# Tuning a nanobody against a DUF3019 protein

The surface this nanobody covers is built mostly from beta strands, with an adjoining loop and a helical tyrosine, and it mixes aromatic rings and cysteines with polar and charged groups. It belongs to the target, a DUF3019 domain-containing protein from Colwelliaceae.

Target sequence: MFSKWDIGVVLLTYGFFSTFTVSAQQQPATIMLSTNLSAMPAKCITLTQGRQCFASVTLRWQAPVKGNYCIYQEGKKQALDCWYNQQQNTTTFEFESSKSLQYKLVAYDQDQVIAHALIEVSWVHEASPRKRRWRLF

Starting nanobody: QVQLQESGGGLVQAGGSLRLSCAASGYPFSELHFGWYRQAPGKEREFVAAITFRGSTAYADSVKGRFTISRDNAKNTVYLQMNSLKPEDTAVYYCAASPDNPFTFDYWGQGTQVTVSS

This is the structural model for those sequences.
Amino acid sequence: MFSKWDIGVVLLTYGFFSTFTVSAQQQPATIMLSTNLSAMPAKCITLTQGRQCFASVTLRWQAPVKGNYCIYQEGKKQALDCWYNQQQNTTTFEFESSKSLQYKLVAYDQDQVIAHALIEVSWVHEASPRKRRWRLF
Amino acid sequence: QVQLQESGGGLVQAGGSLRLSCAASGYPFSELHFGWYRQAPGKEREFVAAITFRGSTAYADSVKGRFTISRDNAKNTVYLQMNSLKPEDTAVYYCAASPDNPFTFDYWGQGTQVTVSS
């Protein structure tokens, strides 16, 4: 009298050679069609306007085809990071700025900017807590 | 001005190993991207391996699994470990460097000969 487990094991083992040959049905290269560059976090908050804001930021990117990609901070000659023959990756860096900064994803082989990300710097106290108090008078 | 000096080339039997070194000076080493290229007689220079300033690597298909590029920022040196060498690996090997990005190299070494006998 076969138990449920015995039948299940036999069926799994019976398929074991077919399943374990794991037909590497190598699909034709499936290309992600979306292009994206995003920051986590995308906002850096200071207490007071004009102070340096510090955050550990992860930029995540993806592209429609495998290729050579770099991320640049806008206005900087040296890349923040670059990758060989990939469609997606991440980079983590220490953000330090008193102003919002823009980053660009560049497809090097096409010499083309394909995405942007903004890391926004904002503050809790725009003018001053004392200015708000003064104005209420 | 980046200066690059390769060393470690020589004659080796097929199946053997060599480690090439590239010493760099004249620029902050940690900010440089590096590449290894090779040129056999009568052939065009071809890409072998590259490493970004952050350590991301790439390899030509013909050397994947056999060659390893690495960098030692403390010694201002880039390495190419070449294992399971074949006669078709015979070439002059060049170290290259760039401060801007890893896809266009501005500075080149003089090259070191690697000869693989069958």

Every structure and binding effect here is predicted by computer, not measured. Residues are numbered sequentially along each chain, without an antibody scheme. Each trial changes the binder's recognition loops (CDRs) and is compared with the parent sequence, the best design up to that point.

## Trial 1: Pro99Thr

What does Pro99Thr do in CDR3? Predicted stability is essentially unchanged, so the parent sequence stays. Proline and threonine both only graze target Gln78, which suggests that little binding depends on this side chain.

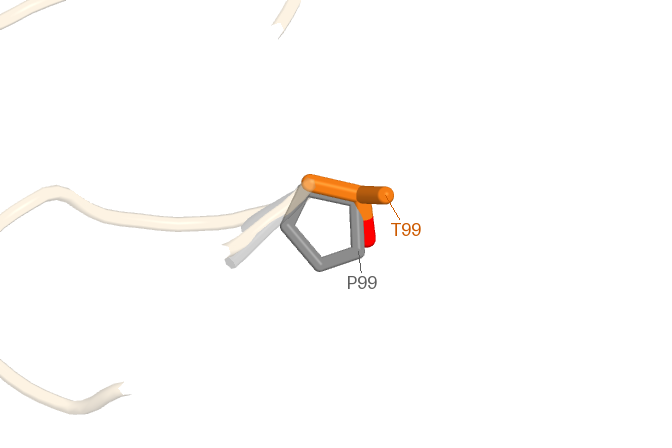
Pro99Thr, with the old side chain gray and the new one orange; target residues, blue in close-ups, are too distant to appear here. In every panel, a dashed line is a polar contact in that particular model; the text counts only contacts that most of the models share.

## Trial 2: Phe103Ser

How does Phe103Ser in CDR3 fare? It is predicted to stabilize the complex and is carried forward. Phenylalanine lies against target Asn68, Cys70, Tyr84 and Tyr108, whereas serine hydrogen-bonds to Asn68.

Elsewhere, binder His33 meets target Cys82, binder Phe53 meets target Asp81, and binder Ser56 bonds to the target's Tyr84 backbone. These gains may outweigh the loss of the ring and of binder Arg54's bond to the target's Thr92 backbone.

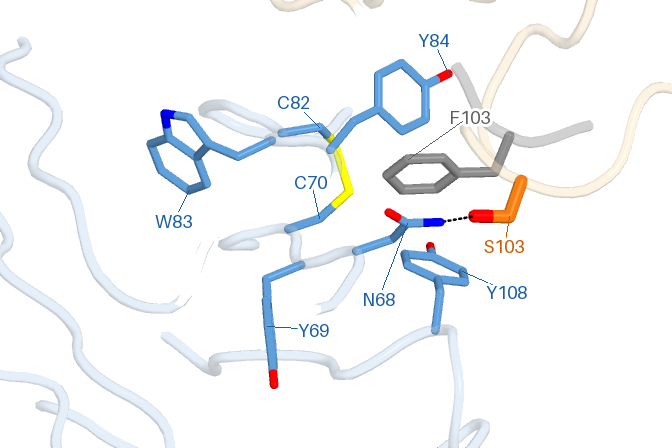
Phe103Ser among target Asn68, Cys70, Tyr84 and Tyr108.

## Trial 3: Ser56Arg

What follows from Ser56Arg in CDR2? The predicted effect is positive, and arginine joins the parent sequence. Serine's hydrogen bond to the target's Tyr84 backbone gives way to a salt bridge with target Asp81, a bond to the Cys82 backbone and contact with Trp83. Arginine's length and positive charge probably suit this pairing of an acid and a ring.

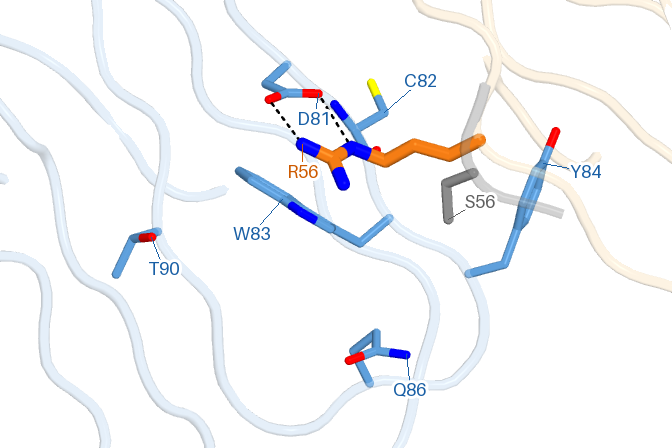
Ser56Arg beside target Asp81, Cys82, Trp83 and Tyr84.

## Trial 4: Thr104Asp

Does Thr104Asp in CDR3 matter? The predicted effect is neutral, and the change is not kept. Neither residue holds a lasting contact with the target. Binder Asp100 loses its backbone hydrogen bond to target Tyr108, at no evident cost.

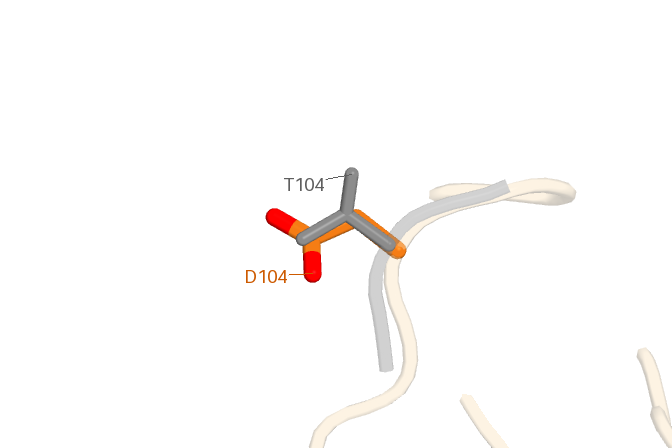
Thr104Asp, with no target residue near enough to draw.

## Trial 5: Arg56Gly

What happens with Arg56Gly in CDR2? It is predicted to destabilize the complex greatly, so arginine stays. Glycine merely brushes target Tyr84 and has no side chain to replace the interactions with Asp81, Cys82 and Trp83, the likely source of the loss.

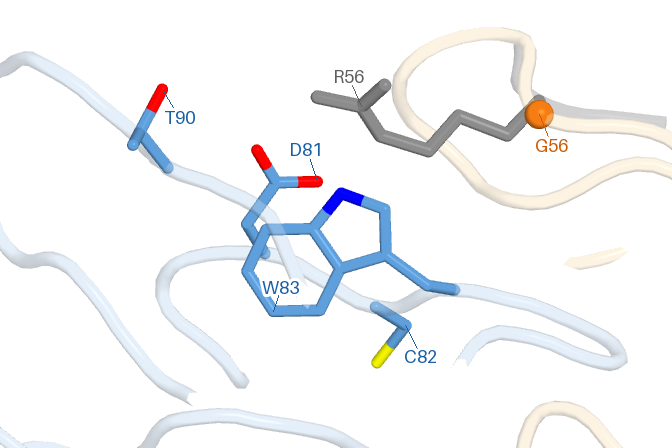
Arg56Gly with target Asp81, Cys82 and Trp83.

## Trial 6: Arg54Tyr

How does the complex respond to Arg54Tyr in CDR2? The predicted effect is strongly negative, and the change is dropped. Arginine rests against target Asp81 and hydrogen-bonds to the Leu80 backbone. A neutral ring may suit that acidic spot poorly, but the variant cannot be placed reliably on the target.

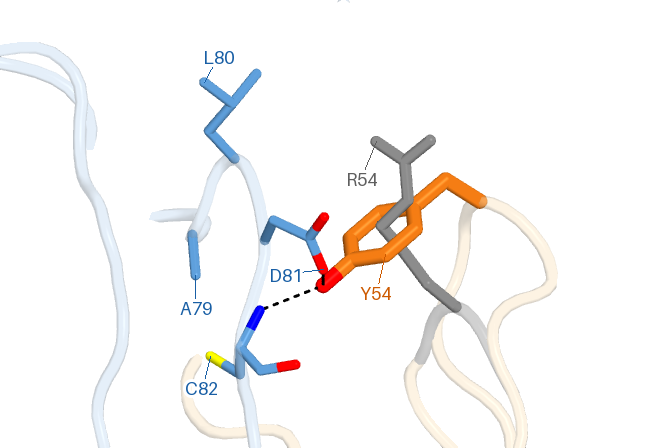
Arg54Tyr near target Leu80 and Asp81.

## Trial 7: Arg56Val

What comes of Arg56Val in CDR2? A large destabilization is predicted, and the parent sequence stands. No dependable binding geometry emerges. Short, uncharged valine cannot reproduce arginine's salt bridge to target Asp81, a shortcoming it shares with glycine.

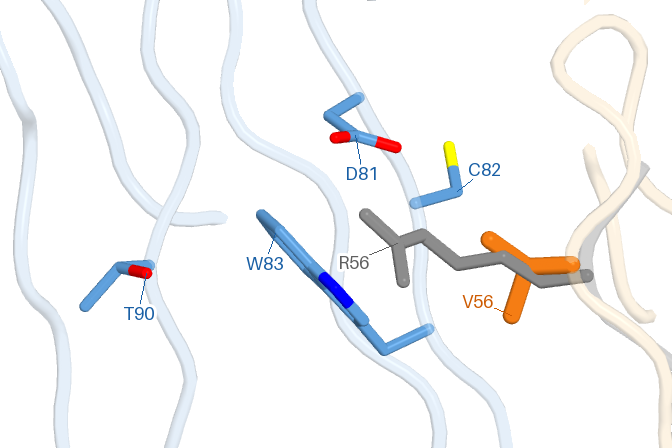
Arg56Val alongside target Asp81, Cys82 and Trp83.

## Trial 8: Ala50Ser, Phe53His, Arg56Asn

What do Ala50Ser, Phe53His and Arg56Asn do together in CDR2? They are predicted to destabilize the complex severely and are discarded. In the parent sequence, Ala50 touches target Tyr84, Phe53 lies along target Gln78 to Asp81, and Arg56 pairs with that aspartate. Losing nonpolar surface and charge may both hurt, but the variant's placement is uncertain and no change is isolated.

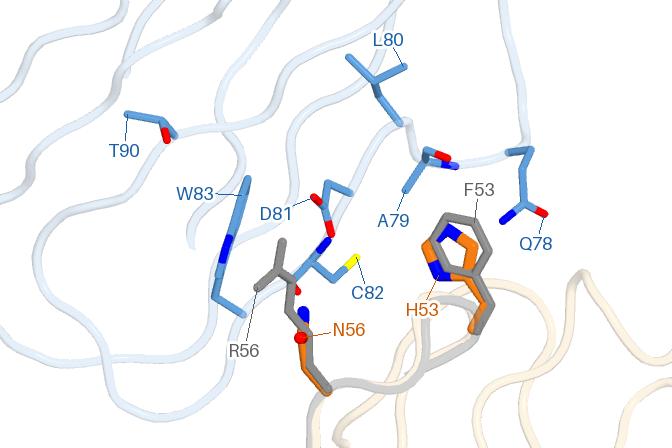
Arg56Asn and Phe53His, overlaid on the earlier design's pose, near target Gln78, Leu80, Asp81 and Trp83.

## Trial 9: Arg54Tyr, Arg56Leu, Ser103Asn

How do Arg54Tyr and Arg56Leu in CDR2 combine with Ser103Asn in CDR3? The predicted effect is strongly negative, and none is kept. Both arginines beside target Asp81 disappear, as does the serine bonded to target Asn68. The new contacts are unclear, though the result agrees with the earlier single arginine replacements.

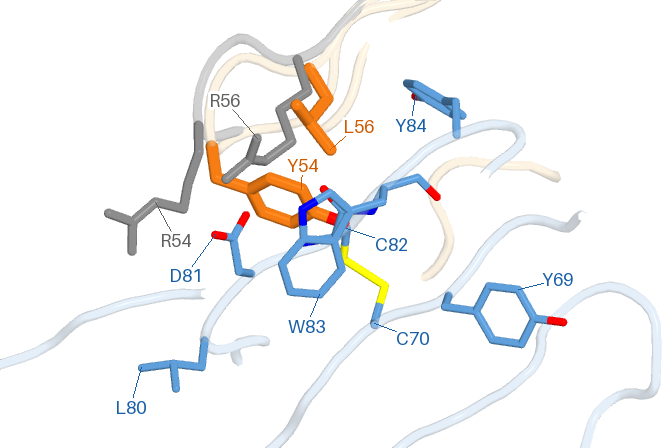
Arg54Tyr and Arg56Leu, overlaid on the earlier design's pose, with target Leu80, Asp81, Cys82 and Trp83.

## Trial 10: Phe53Tyr, Asn101Tyr, Ser103Tyr

What results from Phe53Tyr in CDR2 with Asn101Tyr and Ser103Tyr in CDR3? The set is predicted to destabilize the complex greatly and is dropped. Binder Tyr53 keeps target Gln78 and bonds to the Ala79 backbone, but leaves Leu80 and Asp81. Binder Tyr101 adds target Cys70 and Cys82 to its Tyr108 contact. Binder Tyr103 trades target Asn68 for Cys82, Trp83 and Tyr84, bonding to the Cys82 backbone.

The nanobody shifts and gains some other contacts, but its His33 and Thr52 lose target Cys82, and its Ala50 loses target Tyr84. The added bulk may displace a better fit.

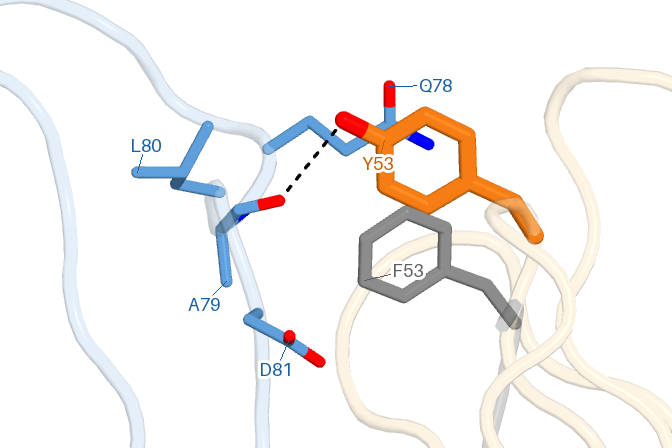
Phe53Tyr beside target Gln78, Ala79, Leu80 and Asp81.

## Trial 11: Tyr27Glu

What does Tyr27Glu do in CDR1? Predicted stability stays about level, and the parent sequence is retained. Tyrosine only skims target Lys77, and glutamate, despite its complementary charge, finds no regular partner.

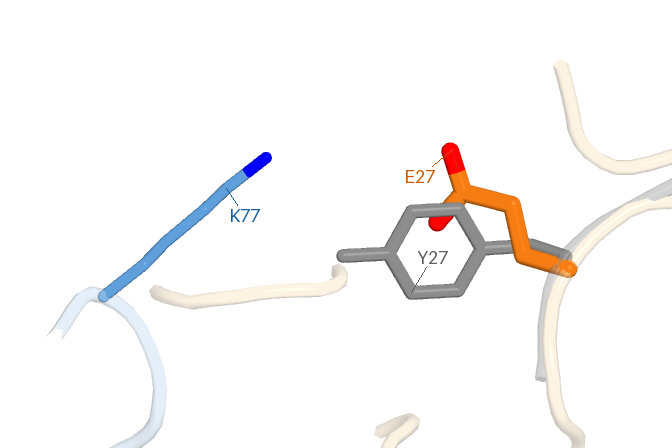
Tyr27Glu with target Lys77.

## Trial 12: Tyr27Phe, Phe34Ser, Asn101Ile

Do Tyr27Phe and Phe34Ser in CDR1, plus Asn101Ile in CDR3, matter? Their predicted effect is strongly negative, so they are set aside. Binder positions 27 and 34 lose faint contacts with target Lys77 and Tyr84, respectively, while isoleucine touches target Tyr108 as asparagine does. Binder Arg56 settles against target Asp81 but loses its bond to the Cys82 backbone. These modest differences do not readily explain so large a loss.

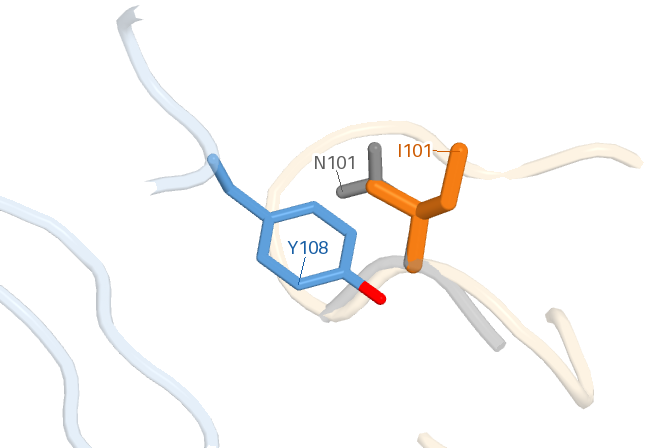
Asn101Ile next to target Tyr108.

## Trial 13: Tyr27Asp, Phe53Met, Pro102Glu

How do Tyr27Asp, Phe53Met and Pro102Glu, one in each CDR, fare? They are predicted to destabilize the complex severely and are not adopted. Binder Tyr27 is peripheral, but Phe53 covers target Gln78 to Asp81. Binder Pro102 nestles among target Cys70, Cys82, Tyr84 and Tyr108, its backbone bonded to Tyr84. A charge may be unwelcome in that largely nonpolar patch, although the variant has no trustworthy model.

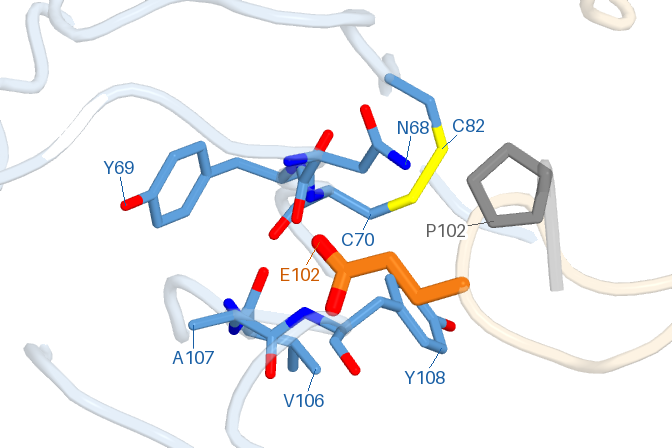
Pro102Glu, overlaid on the earlier design's pose, among target Cys70, Cys82 and Tyr108.

## Trial 14: Ala58Leu

What follows from Ala58Leu in CDR2? The predicted effect is negative, and alanine stays. Both side chains lean on target Tyr84, so the contacts alone give no explanation; leucine may simply be too bulky.

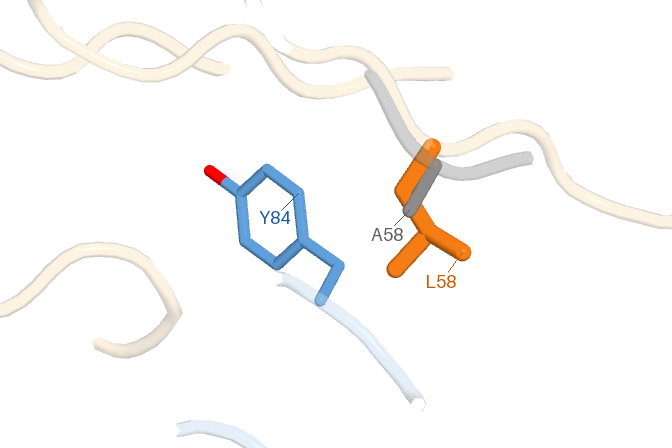
Ala58Leu beside target Tyr84.

## Trial 15: Glu31Asp, Phe53Pro, Pro102Ser

What happens with Glu31Asp, Phe53Pro and Pro102Ser, spread across the three CDRs? A large destabilization is predicted, leaving the parent sequence in place. The changes alter the binder's partners for target Gln78, for the stretch through Asp81, and for the patch around Cys82. The new arrangement is uncertain, but adding one proline and removing another could reshape both CDR2 and CDR3.

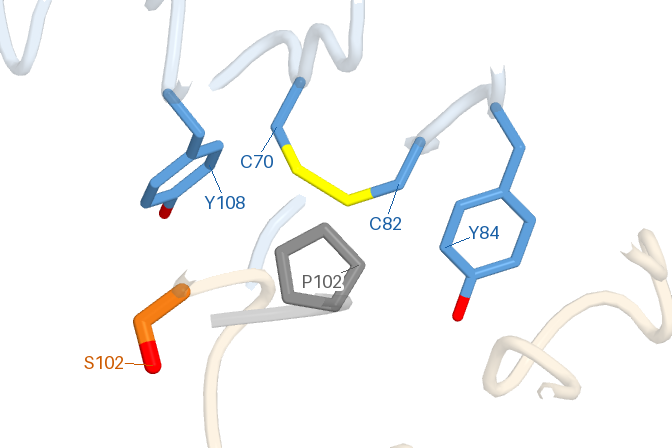
Pro102Ser, overlaid on the earlier design's pose, with target Cys70, Cys82, Tyr84 and Tyr108.

## Trial 16: Asp100Tyr, Asn101Gln, Ser103Phe

What do Asp100Tyr, Asn101Gln and Ser103Phe do together in CDR3? They are predicted to stabilize the complex, and all enter the parent sequence. Binder Asp100's backbone bonds to target Tyr72 and Tyr108 give way to a tyrosine that lies against target Lys77 and Gln78 and bonds backbone to backbone with Ala79. Glutamine keeps the contact with target Tyr108. Phenylalanine replaces serine's hydrogen bond with broad packing across target Asn68, Cys70, Cys82, Trp83, Tyr84 and Tyr108.

The nanobody shifts: its Thr104 bonds to target Tyr108, its His33 and Thr52 leave target Cys82, and its Phe53 leaves target Ala79. Phenylalanine's return suggests that its value depends on its neighbours, but no single change can take the credit.

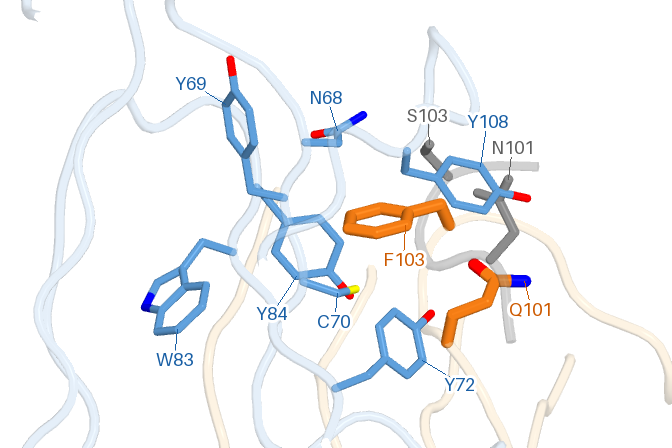
Ser103Phe and Asn101Gln among target Asn68, Cys70, Trp83, Tyr84 and Tyr108.

## Trial 17: Pro102Ile

How does Pro102Ile in CDR3 fare? The predicted effect is negative, so proline remains. Isoleucine keeps target Cys82 but loses proline's packing and backbone bond with Tyr84. Binder Ala50 and Thr52 also leave that ring, and new contacts, including one to it from binder Phe47, apparently fail to compensate.

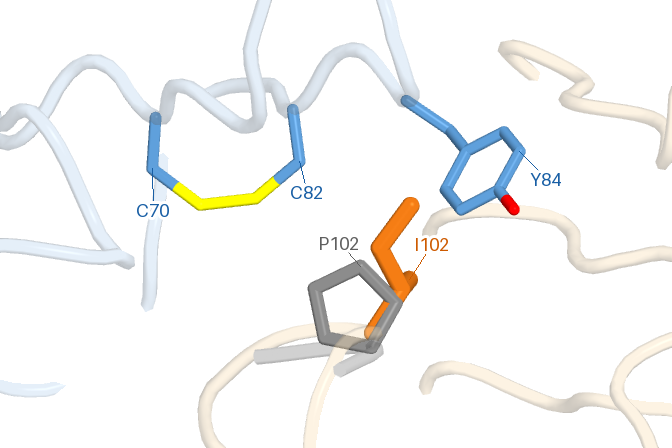
Pro102Ile near target Cys70, Cys82 and Tyr84.

## The resulting design

The best design comes from trial 16 and is predicted to form a far more stable complex than the starting nanobody. It carries Ser56Arg, Asp100Tyr and Asn101Gln, with position 103 back at phenylalanine.

Final sequence: QVQLQESGGGLVQAGGSLRLSCAASGYPFSELHFGWYRQAPGKEREFVAAITFRGRTAYADSVKGRFTISRDNAKNTVYLQMNSLKPEDTAVYYCAASPYQPFTFDYWGQGTQVTVSS

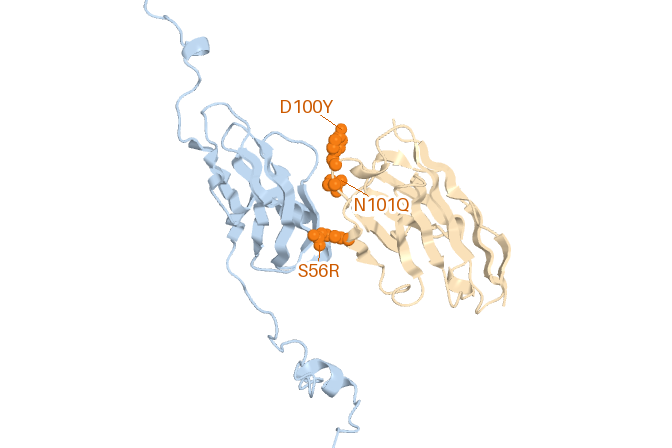
The whole final complex, with the target pale blue, the binder pale orange and side chains that differ from the start as orange spheres.

## What this target wants

In CDR2, the predictions favor long, positive side chains around target Asp81, supplied by binder Arg54 and Arg56. Every variant that replaces either arginine is predicted to bind far worse. They also favor small Ala58 over leucine against target Tyr84. Binder Ala50 and Phe53 add nonpolar contact with target Tyr84 and Leu80, respectively, though neither is tested alone.

In CDR3, the predictions favor Pro102 against target Cys82 and Tyr84. Binder Tyr100, Gln101 and Phe103 are favored as a set, with one ring on the target's loop and the other on its aromatic and cysteine patch. Single changes at binder positions 27, 99 and 104 make little predicted difference. The changes to avoid are removing either arginine, enlarging position 58, replacing Pro102, and placing tyrosines at 53, 101 and 103 together.